The target was an aminotransferase class I/II-fold, pyridoxal phosphate-dependent enzyme from Clostridium innocuum, possibly one domain of it.

Target sequence: MDGGEGLAEGFEPLHQCQQKTAQHYLKTQLPELHAVESQATYLLWIDCHVLHPFVDQFCDFLHKEHGLLVSKGSAYGKSGEDFIRINIACPNALMRTGLKRLSKGYRAFTKQFSECR

Starting nanobody, numbered straight along the chain: QVQLVESGGGPVEAGGSLRLSCAASGRTSRIYAMAWFRQAPGKEREFLSVLLASLGLTSIADSVKGRFTMSRDPAKITVYLQMNGLKPEDTAVYYCAAIRRLSQSPSPSPSEYDDWGQGTQVTVSS

Structure prediction before any mutation:
Amino acid sequence: MDGGEGLAEGFEPLHQCQQKTAQHYLKTQLPELHAVESQATYLLWIDCHVLHPFVDQFCDFLHKEHGLLVSKGSAYGKSGEDFIRINIACPNALMRTGLKRLSKGYRAFTKQFSECR
Amino acid sequence: QVQLVESGGGPVEAGGSLRLSCAASGRTSRIYAMAWFRQAPGKEREFLSVLLASLGLTSIADSVKGRFTMSRDPAKITVYLQMNGLKPEDTAVYYCAAIRRLSQSPSPSPSEYDDWGQGTQVTVSS
Repeated sequence: MDGGEGLAEGFEPLHQCQQKTAQHYLKTQLPELHAVESQATYLLWIDCHVLHPFVDQFCDFLHKEHGLLVSKGSAYGKSGEDFIRINIACPNALMRTGLKRLSKGYRAFTKQFSECR
Repeated sequence: QVQLVESGGGPVEAGGSLRLSCAASGRTSRIYAMAWFRQAPGKEREFLSVLLASLGLTSIADSVKGRFTMSRDPAKITVYLQMNGLKPEDTAVYYCAAIRRLSQSPSPSPSEYDDWGQGTQVTVSS
């Protein structure tokens, strides 16, 4: 069950393409969250500071209510507490499904009070 | 556009309790989050607590954790601050604030909040 991280040497152009696709999706469908511009990697970091201080709760909500497991940036120190991380080393269709779940979960998480008309 | 009206302040003896209320009103405004701040004489506004509208999740400042609790009335756009074990250091004007735009963070920074009430005075005597 060990991941073949040594097998990733030929993936740099692919990860860059997947990073760019995910960043475009977020920019168009979920502009409140910002993908961190990064080196081509298997990991997509997303700045969720607009949800501070509820970012960890957002991760739990995504998992519990939308079936989307993301890594909490808080696990990587205080500087990461407003970030989440998504592994994009997966087929494009699966990546797009995860991004759709992220967007749907965000809208449910941030639903506003309704006032009387 | 949104009016916030705090109530429930007043004099109280040390060790006592108070419950503050903040009622929101307005034509059709939406509220993403509501928060409590306070301002003691000669000091800057201090964040106390914030409540996220959709799920009722709360975050509370470490300085008052265990003594203050924020809650809401689900039937109205009204939030509460329950204050127990009051100390003279809690003497301040208490403000309700709200965020209506999702681009604004429900963080401790006062600059993130769109709307503010006029405040209610809490005075804790020894």

Every structure and every verdict on binding here was computed by structure prediction; none was measured at the bench.

The first mutant carried two substitutions: A to M at position 53 and L to H at position 102. In the starting design, the binder's A53, in CDR2, lay against Q112 and F113 of the target, two residues in a loop. The binder's L102, in CDR3, rested on the target's T110, at the end of a helix. Versus the incumbent, the A53M and L102H mutant was predicted to bind far worse, so the starting design stayed in place. The model found no dependable placement for the mutant, which left no new contacts to read. With both positions changed at once, the fault could not be pinned on either.

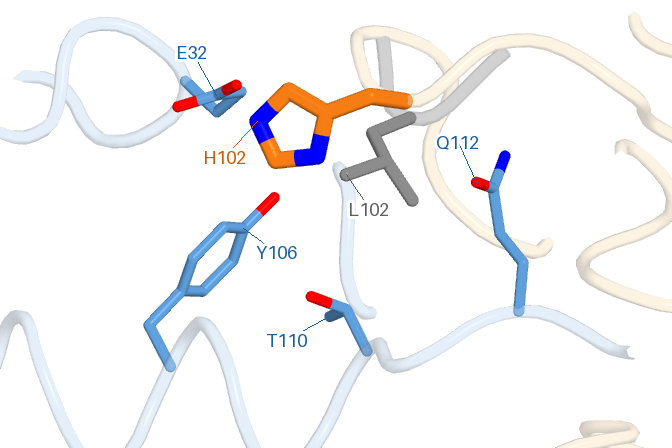
L to H at position 102, old side chain in gray and new one in orange, laid onto the earlier design's pose beside the target's E32, Y106, T110 and Q112 in blue. Only one of the repeated predictions is pictured each time, with dashes for its possible hydrogen bonds; the text goes by what most predictions agree on, which may be fewer bonds.

The next mutant changed R to N at position 30, I to Y at position 31 and S to D at position 107. In CDR1, the binder's R30 only grazed the target's Q112, while I31 paired backbone to backbone with F113 and also lay against it. S107, in CDR3, just brushed H52 of the target. Versus the incumbent, this triple mutant was probably the weaker binder, by a plain margin, and it was set aside. Yet its modelled contacts looked healthy. N30 made a hydrogen bond to Q112 through its backbone, Y31 kept both of I31's interactions, and the side chain of the binder's Y32 gained a hydrogen bond to the backbone of V50. The contacts did not explain the loss.

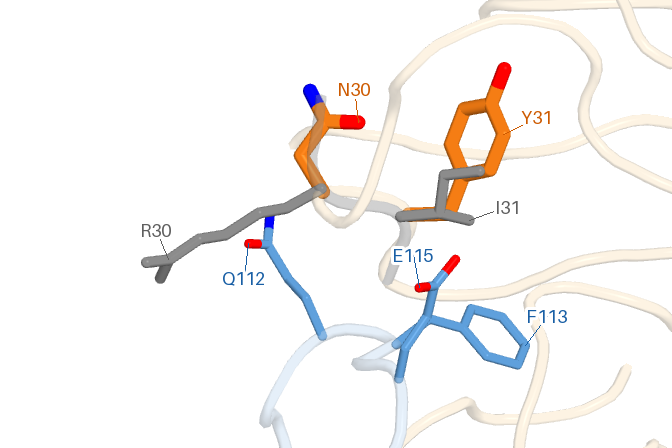
I to Y at position 31 and R to N at position 30, with the target's Q112, F113 and E115.

Then came I to L at position 31 with L to M at position 55. I31 was the residue paired with the target's F113. L55, in CDR2, sat against F61 and F109, two aromatic residues on the target's helices. When I31L and L55M were introduced into the incumbent, predicted binding to the target was greatly weakened, and the incumbent was kept. The model could not place this mutant reliably. Both substitutions swapped one greasy side chain for another of similar size, so simple chemistry offered no ready explanation.

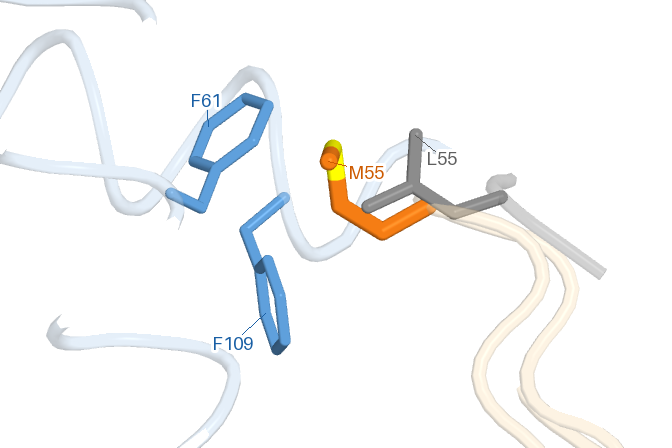
L to M at position 55, laid onto the earlier design's pose, with the target's F61 and F109.

Another triple mutant took R to L at position 30, Y to I at position 32 and S to T at position 107. R30 and S107 had only light contact with the target's Q112 and H52, respectively. The binder's Y32, in CDR1, lay across T110. Versus the incumbent, the mutant was predicted to bind far worse, and it was dropped. No trustworthy arrangement at the interface came back. One possible reason was the loss of Y32's aromatic ring and hydroxyl, since isoleucine has neither, but the three substitutions were never separated.

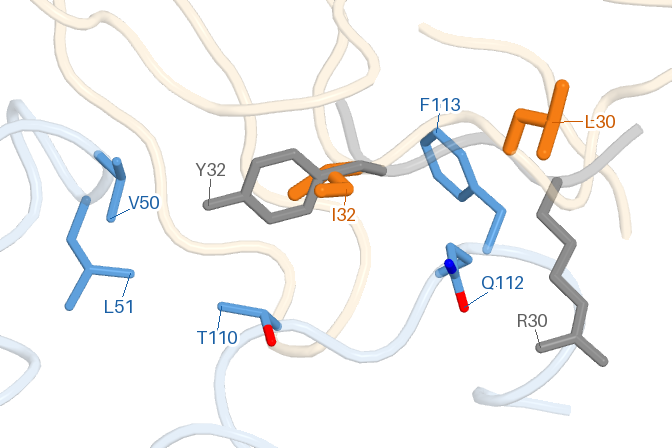
Y to I at position 32 and R to L at position 30, with the target's V50, L51, T110, Q112 and F113.

The following mutant stayed within CDR1: G to L at position 26, S to P at position 29 and I to W at position 31. G26 had no lasting contact with the target, S29 skimmed E115, and I31 held its backbone pairing with F113. Versus the incumbent, the G26L, S29P and I31W mutant was probably much the weaker binder, and the incumbent stood. Its placement on the target was too uncertain to interpret. Proline is rigid, so it may have disturbed the loop that presented I31, though the bulky tryptophan was an equally open suspect.

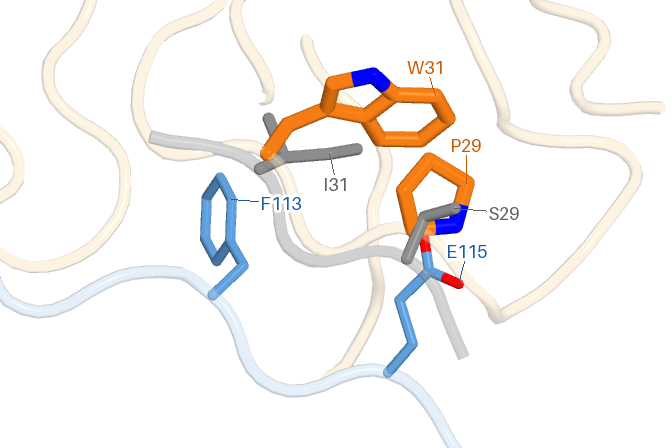
I to W at position 31 and S to P at position 29, laid onto the earlier design's pose, with the target's F113 and E115.

Next, S went to A at position 29 and S to A at position 107. Both were light-contact positions: S29 near the target's E115, and S107 near H52. When these two substitutions were introduced into the incumbent, predicted binding to the target was greatly improved, and the mutant became the new incumbent. The direct contacts changed very little. A29 now skimmed F113 and S114, and A107 still only brushed H52. Such faint touches did not account for so large a gain, and nothing showed which alanine mattered more.

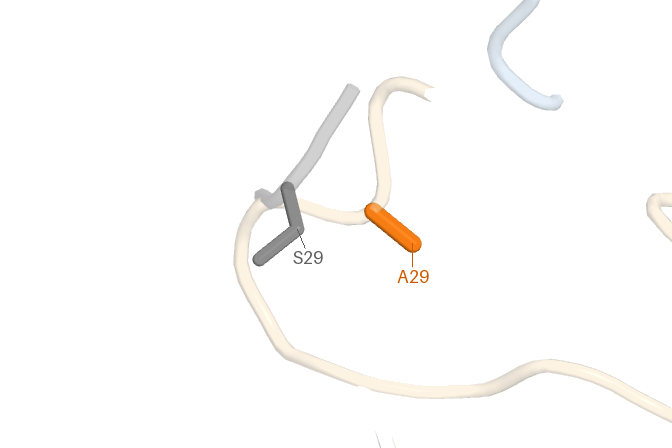
S to A at position 29, with the old binder laid onto the new pose; no target residue lies close enough to be drawn.

On that background, the next mutant combined A to M at position 53, L to V at position 55 and S to D at position 109. A53 was now only skimming the target's F113. L55 still sat against F61 and F109, and S109, in CDR3, had no steady contact. Versus the incumbent, the mutant was predicted to bind better, and it was carried forward. M53 now lay firmly against F113, V55 kept both aromatic neighbors, and D109 still reached nothing steadily. The longer, hydrophobic methionine probably suited the phenylalanine, although the gain belonged to all three substitutions together.

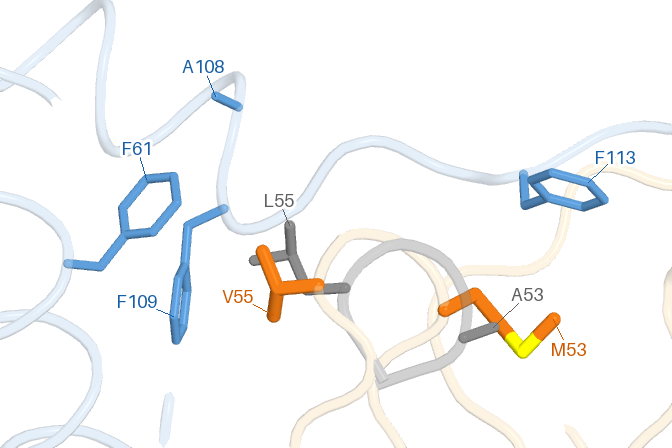
L to V at position 55 and A to M at position 53, with the target's F61, A108, F109 and F113.

Three contact residues changed in the next mutant: Y to I at position 32, L to V at position 52 and L to T at position 102. Y32 and L102 both rested on the target's T110, while L52, in CDR2, lay against F54 and F109. Versus the incumbent, this mutant was probably far the weaker binder, and it was rejected. The model lost any dependable view of the interface. Each new side chain was smaller than the one it replaced, so reduced coverage of the target may have contributed.

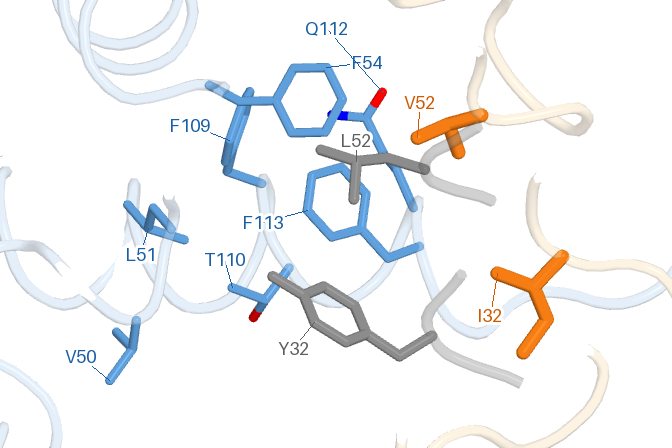
L to V at position 52 and Y to I at position 32, with the target's V50, L51, F54, F109, T110, Q112 and F113.

Then L went to Y at position 57 and Q to L at position 104. The binder's L57, in CDR2, touched F54, Q57 and F109 of the target. Q104, in CDR3, only grazed V50. When L57Y and Q104L were introduced into the incumbent, predicted binding to the target was greatly weakened, and the incumbent remained. No reliable contacts could be read for either new residue. Tyrosine is larger than leucine and carries a polar hydroxyl, which may have fitted poorly among those neighbors.

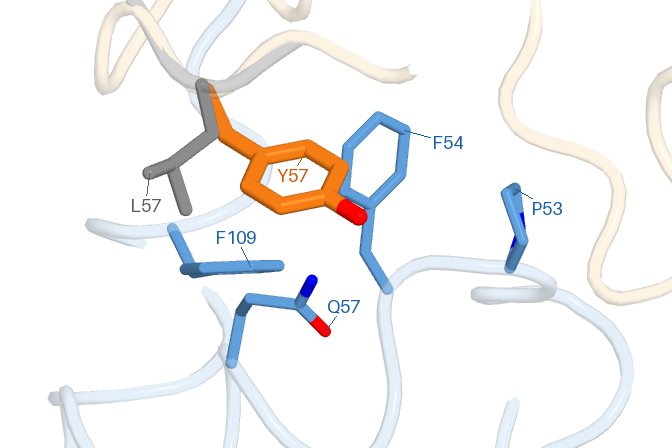
L to Y at position 57, laid onto the earlier design's pose, with the target's P53, F54, Q57 and F109.

The next mutant took S to G at position 54, L to H at position 102 and A to S at position 107. The side chain of S54, in CDR2, had a hydrogen bond to the backbone of the target's F109, and the residue also lay against K111. L102 rested on T110, and A107 brushed H52. Versus the incumbent, the mutant was predicted to bind better, and it took over as the incumbent. G54 kept only faint contact with K111 and F113. H102, however, reached E32, Y106 and T110 and formed a hydrogen bond with Y106. S107 lightly touched H52 and P53, and the binder's P106 gained contact with L51. A polar, aromatic histidine plausibly suited that polar patch better than leucine had. The same L102H substitution had failed earlier beside A53M, in a different background, so its value seemed to depend on context.

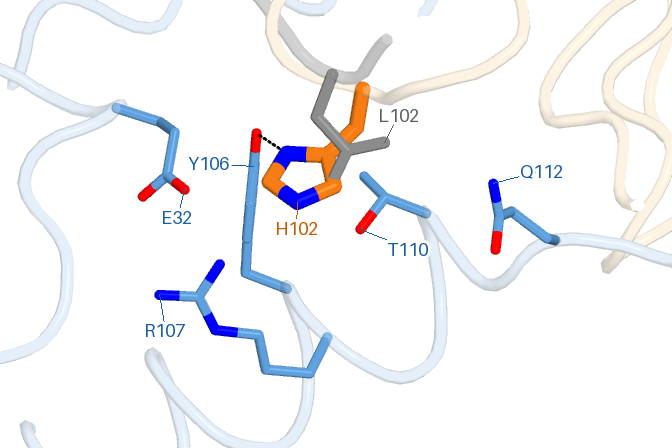
L to H at position 102, with the target's E32, Y106, R107, T110 and Q112.

After that came G to D at position 54, S to P at position 105 and S to L at position 107. G54 and S107 had only slight contacts, with K111 and F113 and with H52 and P53. S105, in CDR3, lay against the target's V50, and its side chain had a hydrogen bond to the backbone of H52. Versus the incumbent, the mutant was probably far the weaker binder, and it was discarded. Its interface could not be modelled dependably. Proline has no hydroxyl to replace serine's, so losing that hydrogen bond was one likely cost.

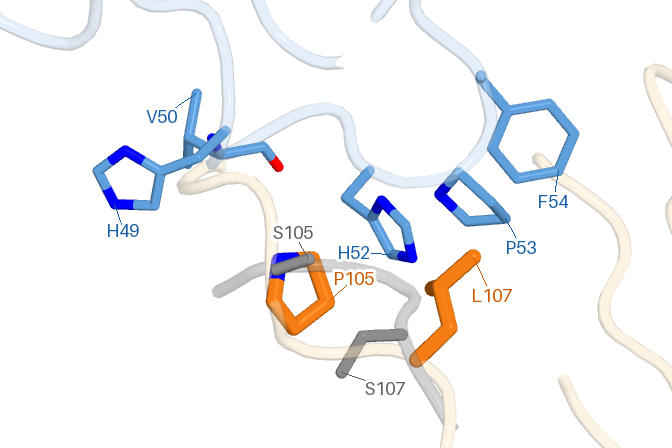
S to P at position 105 and S to L at position 107, laid onto the earlier design's pose, with the target's H49, V50, H52, P53 and F54.

The next mutant changed V to I at position 50, L to G at position 52 and S to N at position 103. In CDR2, the binder's V50 lay against F54, and L52 covered both F54 and F109. S103, in CDR3, grazed the target's V50. When these three were introduced into the incumbent, predicted binding to the target was greatly weakened, and the incumbent held. No settled interface emerged. Glycine has no side chain to cover those two phenylalanines, which probably hurt, though its partners were not cleared.

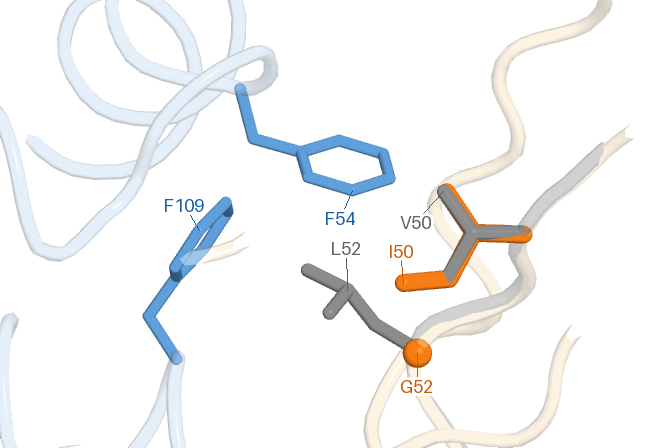
L to G at position 52 and V to I at position 50, laid onto the earlier design's pose, with the target's F54 and F109.

Then S became W at position 59, and P became T at position 106. S59, in CDR2, lay against the target's F54. P106, in CDR3, touched L51, H52 and F54. Versus the incumbent, the S59W and P106T mutant was predicted to bind far worse, and no change was carried forward. The model gave no usable placement. Tryptophan is much larger than serine and may have crowded the site, but the loss of P106 could have mattered as well.

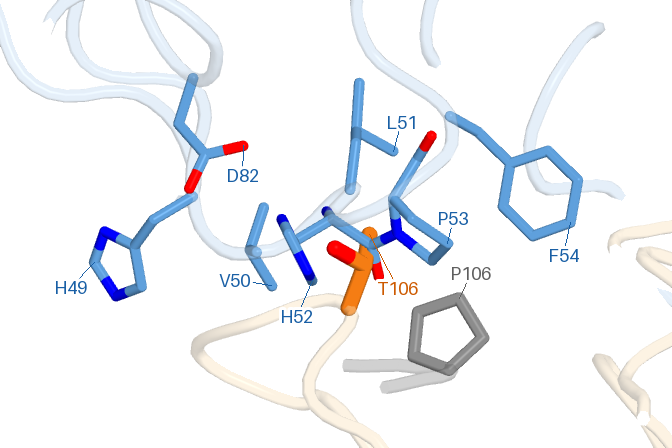
P to T at position 106, laid onto the earlier design's pose, with the target's H49, V50, L51, H52, P53, F54 and D82.

A smaller pair followed: Y to F at position 32 and S to G at position 105. Y32 rested on T110, and S105 held V50 and the backbone of H52 as before. Versus the incumbent, this mutant was probably the weaker binder, plainly though not drastically, and the incumbent stayed. F32 still lay on T110. G105 paired backbone to backbone with the target's V50, while the binder's H102 shifted its contact from E32 to V50. The missing serine side chain, and with it the hydrogen bond to H52, probably explained part of the loss.

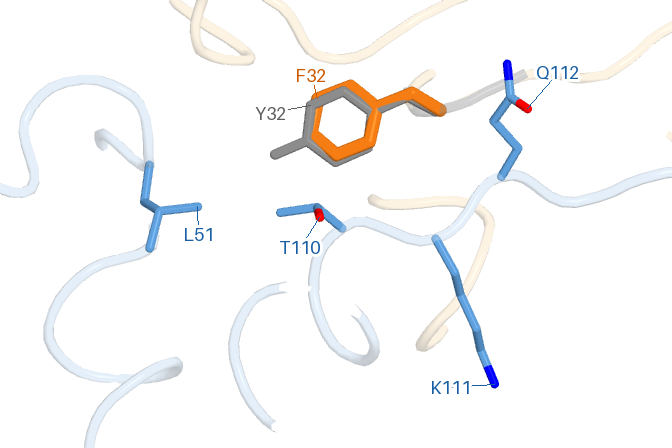
Y to F at position 32, with the target's L51, T110, K111 and Q112.

The next mutant took T to R at position 28 and A to H at position 29, both in CDR1. T28 had no steady contact with the target, and A29 only skimmed F113 and S114. When T28R and A29H were introduced into the incumbent, predicted binding to the target was left essentially unchanged, and the incumbent was retained. R28 still found no steady partner, and H29 skimmed the same two residues. The framework residue I77 lost its contact with S114. With so little contact at either position, a flat result was unsurprising.

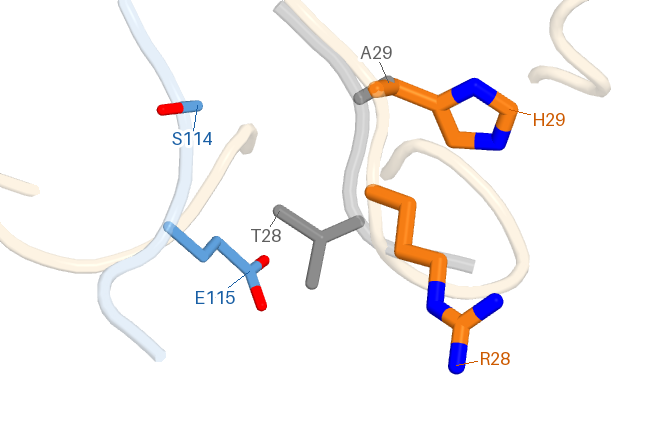
A to H at position 29 and T to R at position 28, with the target's S114 and E115.

Another mutant combined V to G at position 55, P to A at position 106 and S to R at position 107. V55 lay against the target's F61 and F109, P106 touched L51, H52 and F54, and S107 brushed H52 and P53. Versus the incumbent, it was predicted to bind far worse, and it went no further. The predicted interface was too unsettled to read. Two contact residues had been trimmed to smaller ones, so lost hydrophobic cover was a reasonable suspect.

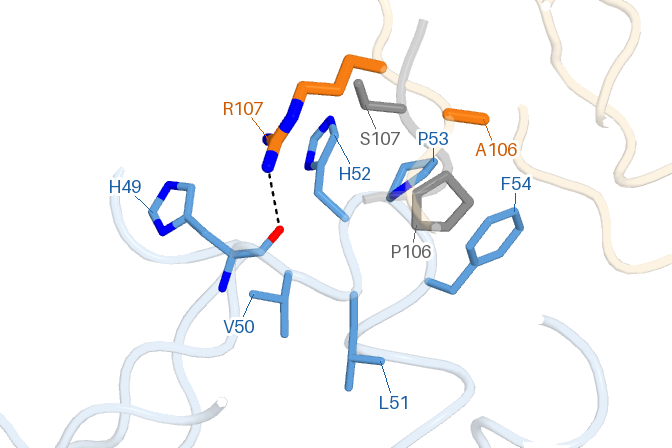
P to A at position 106 and S to R at position 107, with the target's H49, V50, L51, H52, P53 and F54.

Then A went to K at position 29 and S to W at position 59. A29 was the residue skimming F113 and S114, and S59 sat against F54 of the target. Versus the incumbent, the A29K and S59W mutant was probably far the weaker binder, and it was turned down. Again, no dependable contacts could be assigned. The bulk of tryptophan at position 59 may have been the problem, as in the earlier mutant that carried it, but neither test isolated it.

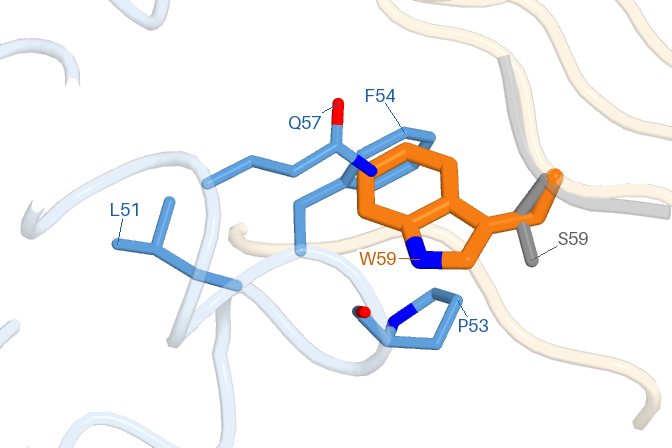
S to W at position 59, laid onto the earlier design's pose, with the target's L51, P53, F54 and Q57.

The last mutant changed S to D at position 59, R to K at position 100 and S to N at position 105. S59 lay against F54, the backbone of R100 had a hydrogen bond to Q112, and S105 held V50 and the backbone of H52. When these substitutions were introduced into the incumbent, predicted binding to the target was greatly weakened, so the incumbent survived. This time the contacts were readable. D59 touched P53 and F54, K100 kept the backbone bond to Q112, and the side chain of N105 bonded to the backbone of H49 instead of H52. The binder's P106 lost L51. A charged aspartate against hydrophobic F54 was one plausible cost.

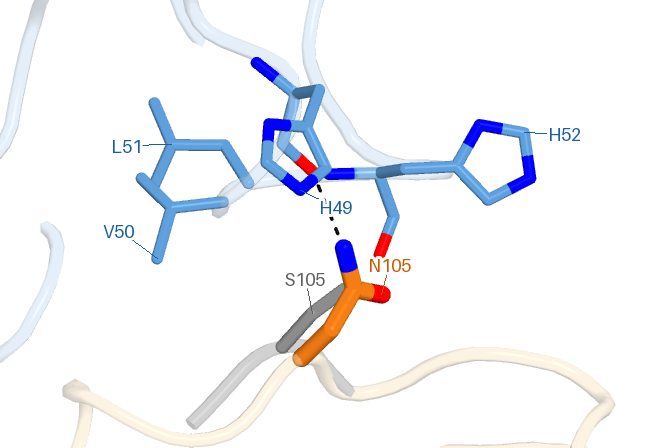
S to N at position 105, with the target's H49, V50, L51 and H52.

The best design was therefore the mutant that had brought in G54, H102 and S107. It differed from the start by S29A, A53M, S54G, L55V, L102H and S109D, with position 107 back to serine, and it was predicted to bind far better than the starting design.

Final design: QVQLVESGGGPVEAGGSLRLSCAASGRTARIYAMAWFRQAPGKEREFLSVLLMGVGLTSIADSVKGRFTMSRDPAKITVYLQMNGLKPEDTAVYYCAAIRRHSQSPSPDPSEYDDWGQGTQVTVSS

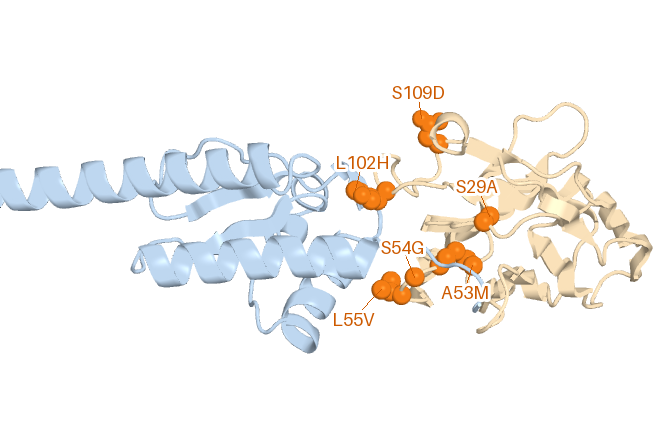
The whole final complex, target in pale blue and binder in pale orange, with the side chains that differ from the start as orange spheres.

What did the predictions say this target wanted? First, a hydrophobic CDR2. V50, L52, V55 and L57 of the binder covered the target's F54, F61 and F109, and M53 covered F113. Valine was accepted at position 55, whereas the mutants with methionine or glycine there failed. Glycine at 52 and tyrosine at 57 also appeared only in failures, always with company.

In CDR1, the predictions favored keeping I31, whose backbone paired with F113, and Y32, which rested on T110. No replacement at either position was carried forward, even when its contacts survived. Position 29 was more forgiving: alanine was carried forward and histidine was neutral, while proline and lysine appeared only in losing mutants.

In CDR3, they favored a polar aromatic residue at 102, where histidine met E32, Y106 and T110, although that substitution also had one early failure. They favored a small side chain with a hydroxyl at 105 to bond with the backbone of H52; glycine, proline and asparagine all sat in weaker mutants. P106 was best left alone, and so was R100, whose backbone held Q112. At 107, serine and alanine both appeared in winning designs, while larger or charged residues did not.

Finally, the predictions advised against tryptophan or aspartate at position 59, beside F54, and against aspartate at 54. Most of these substitutions traveled in groups, so each was a lead for single-substitution tests rather than a settled rule.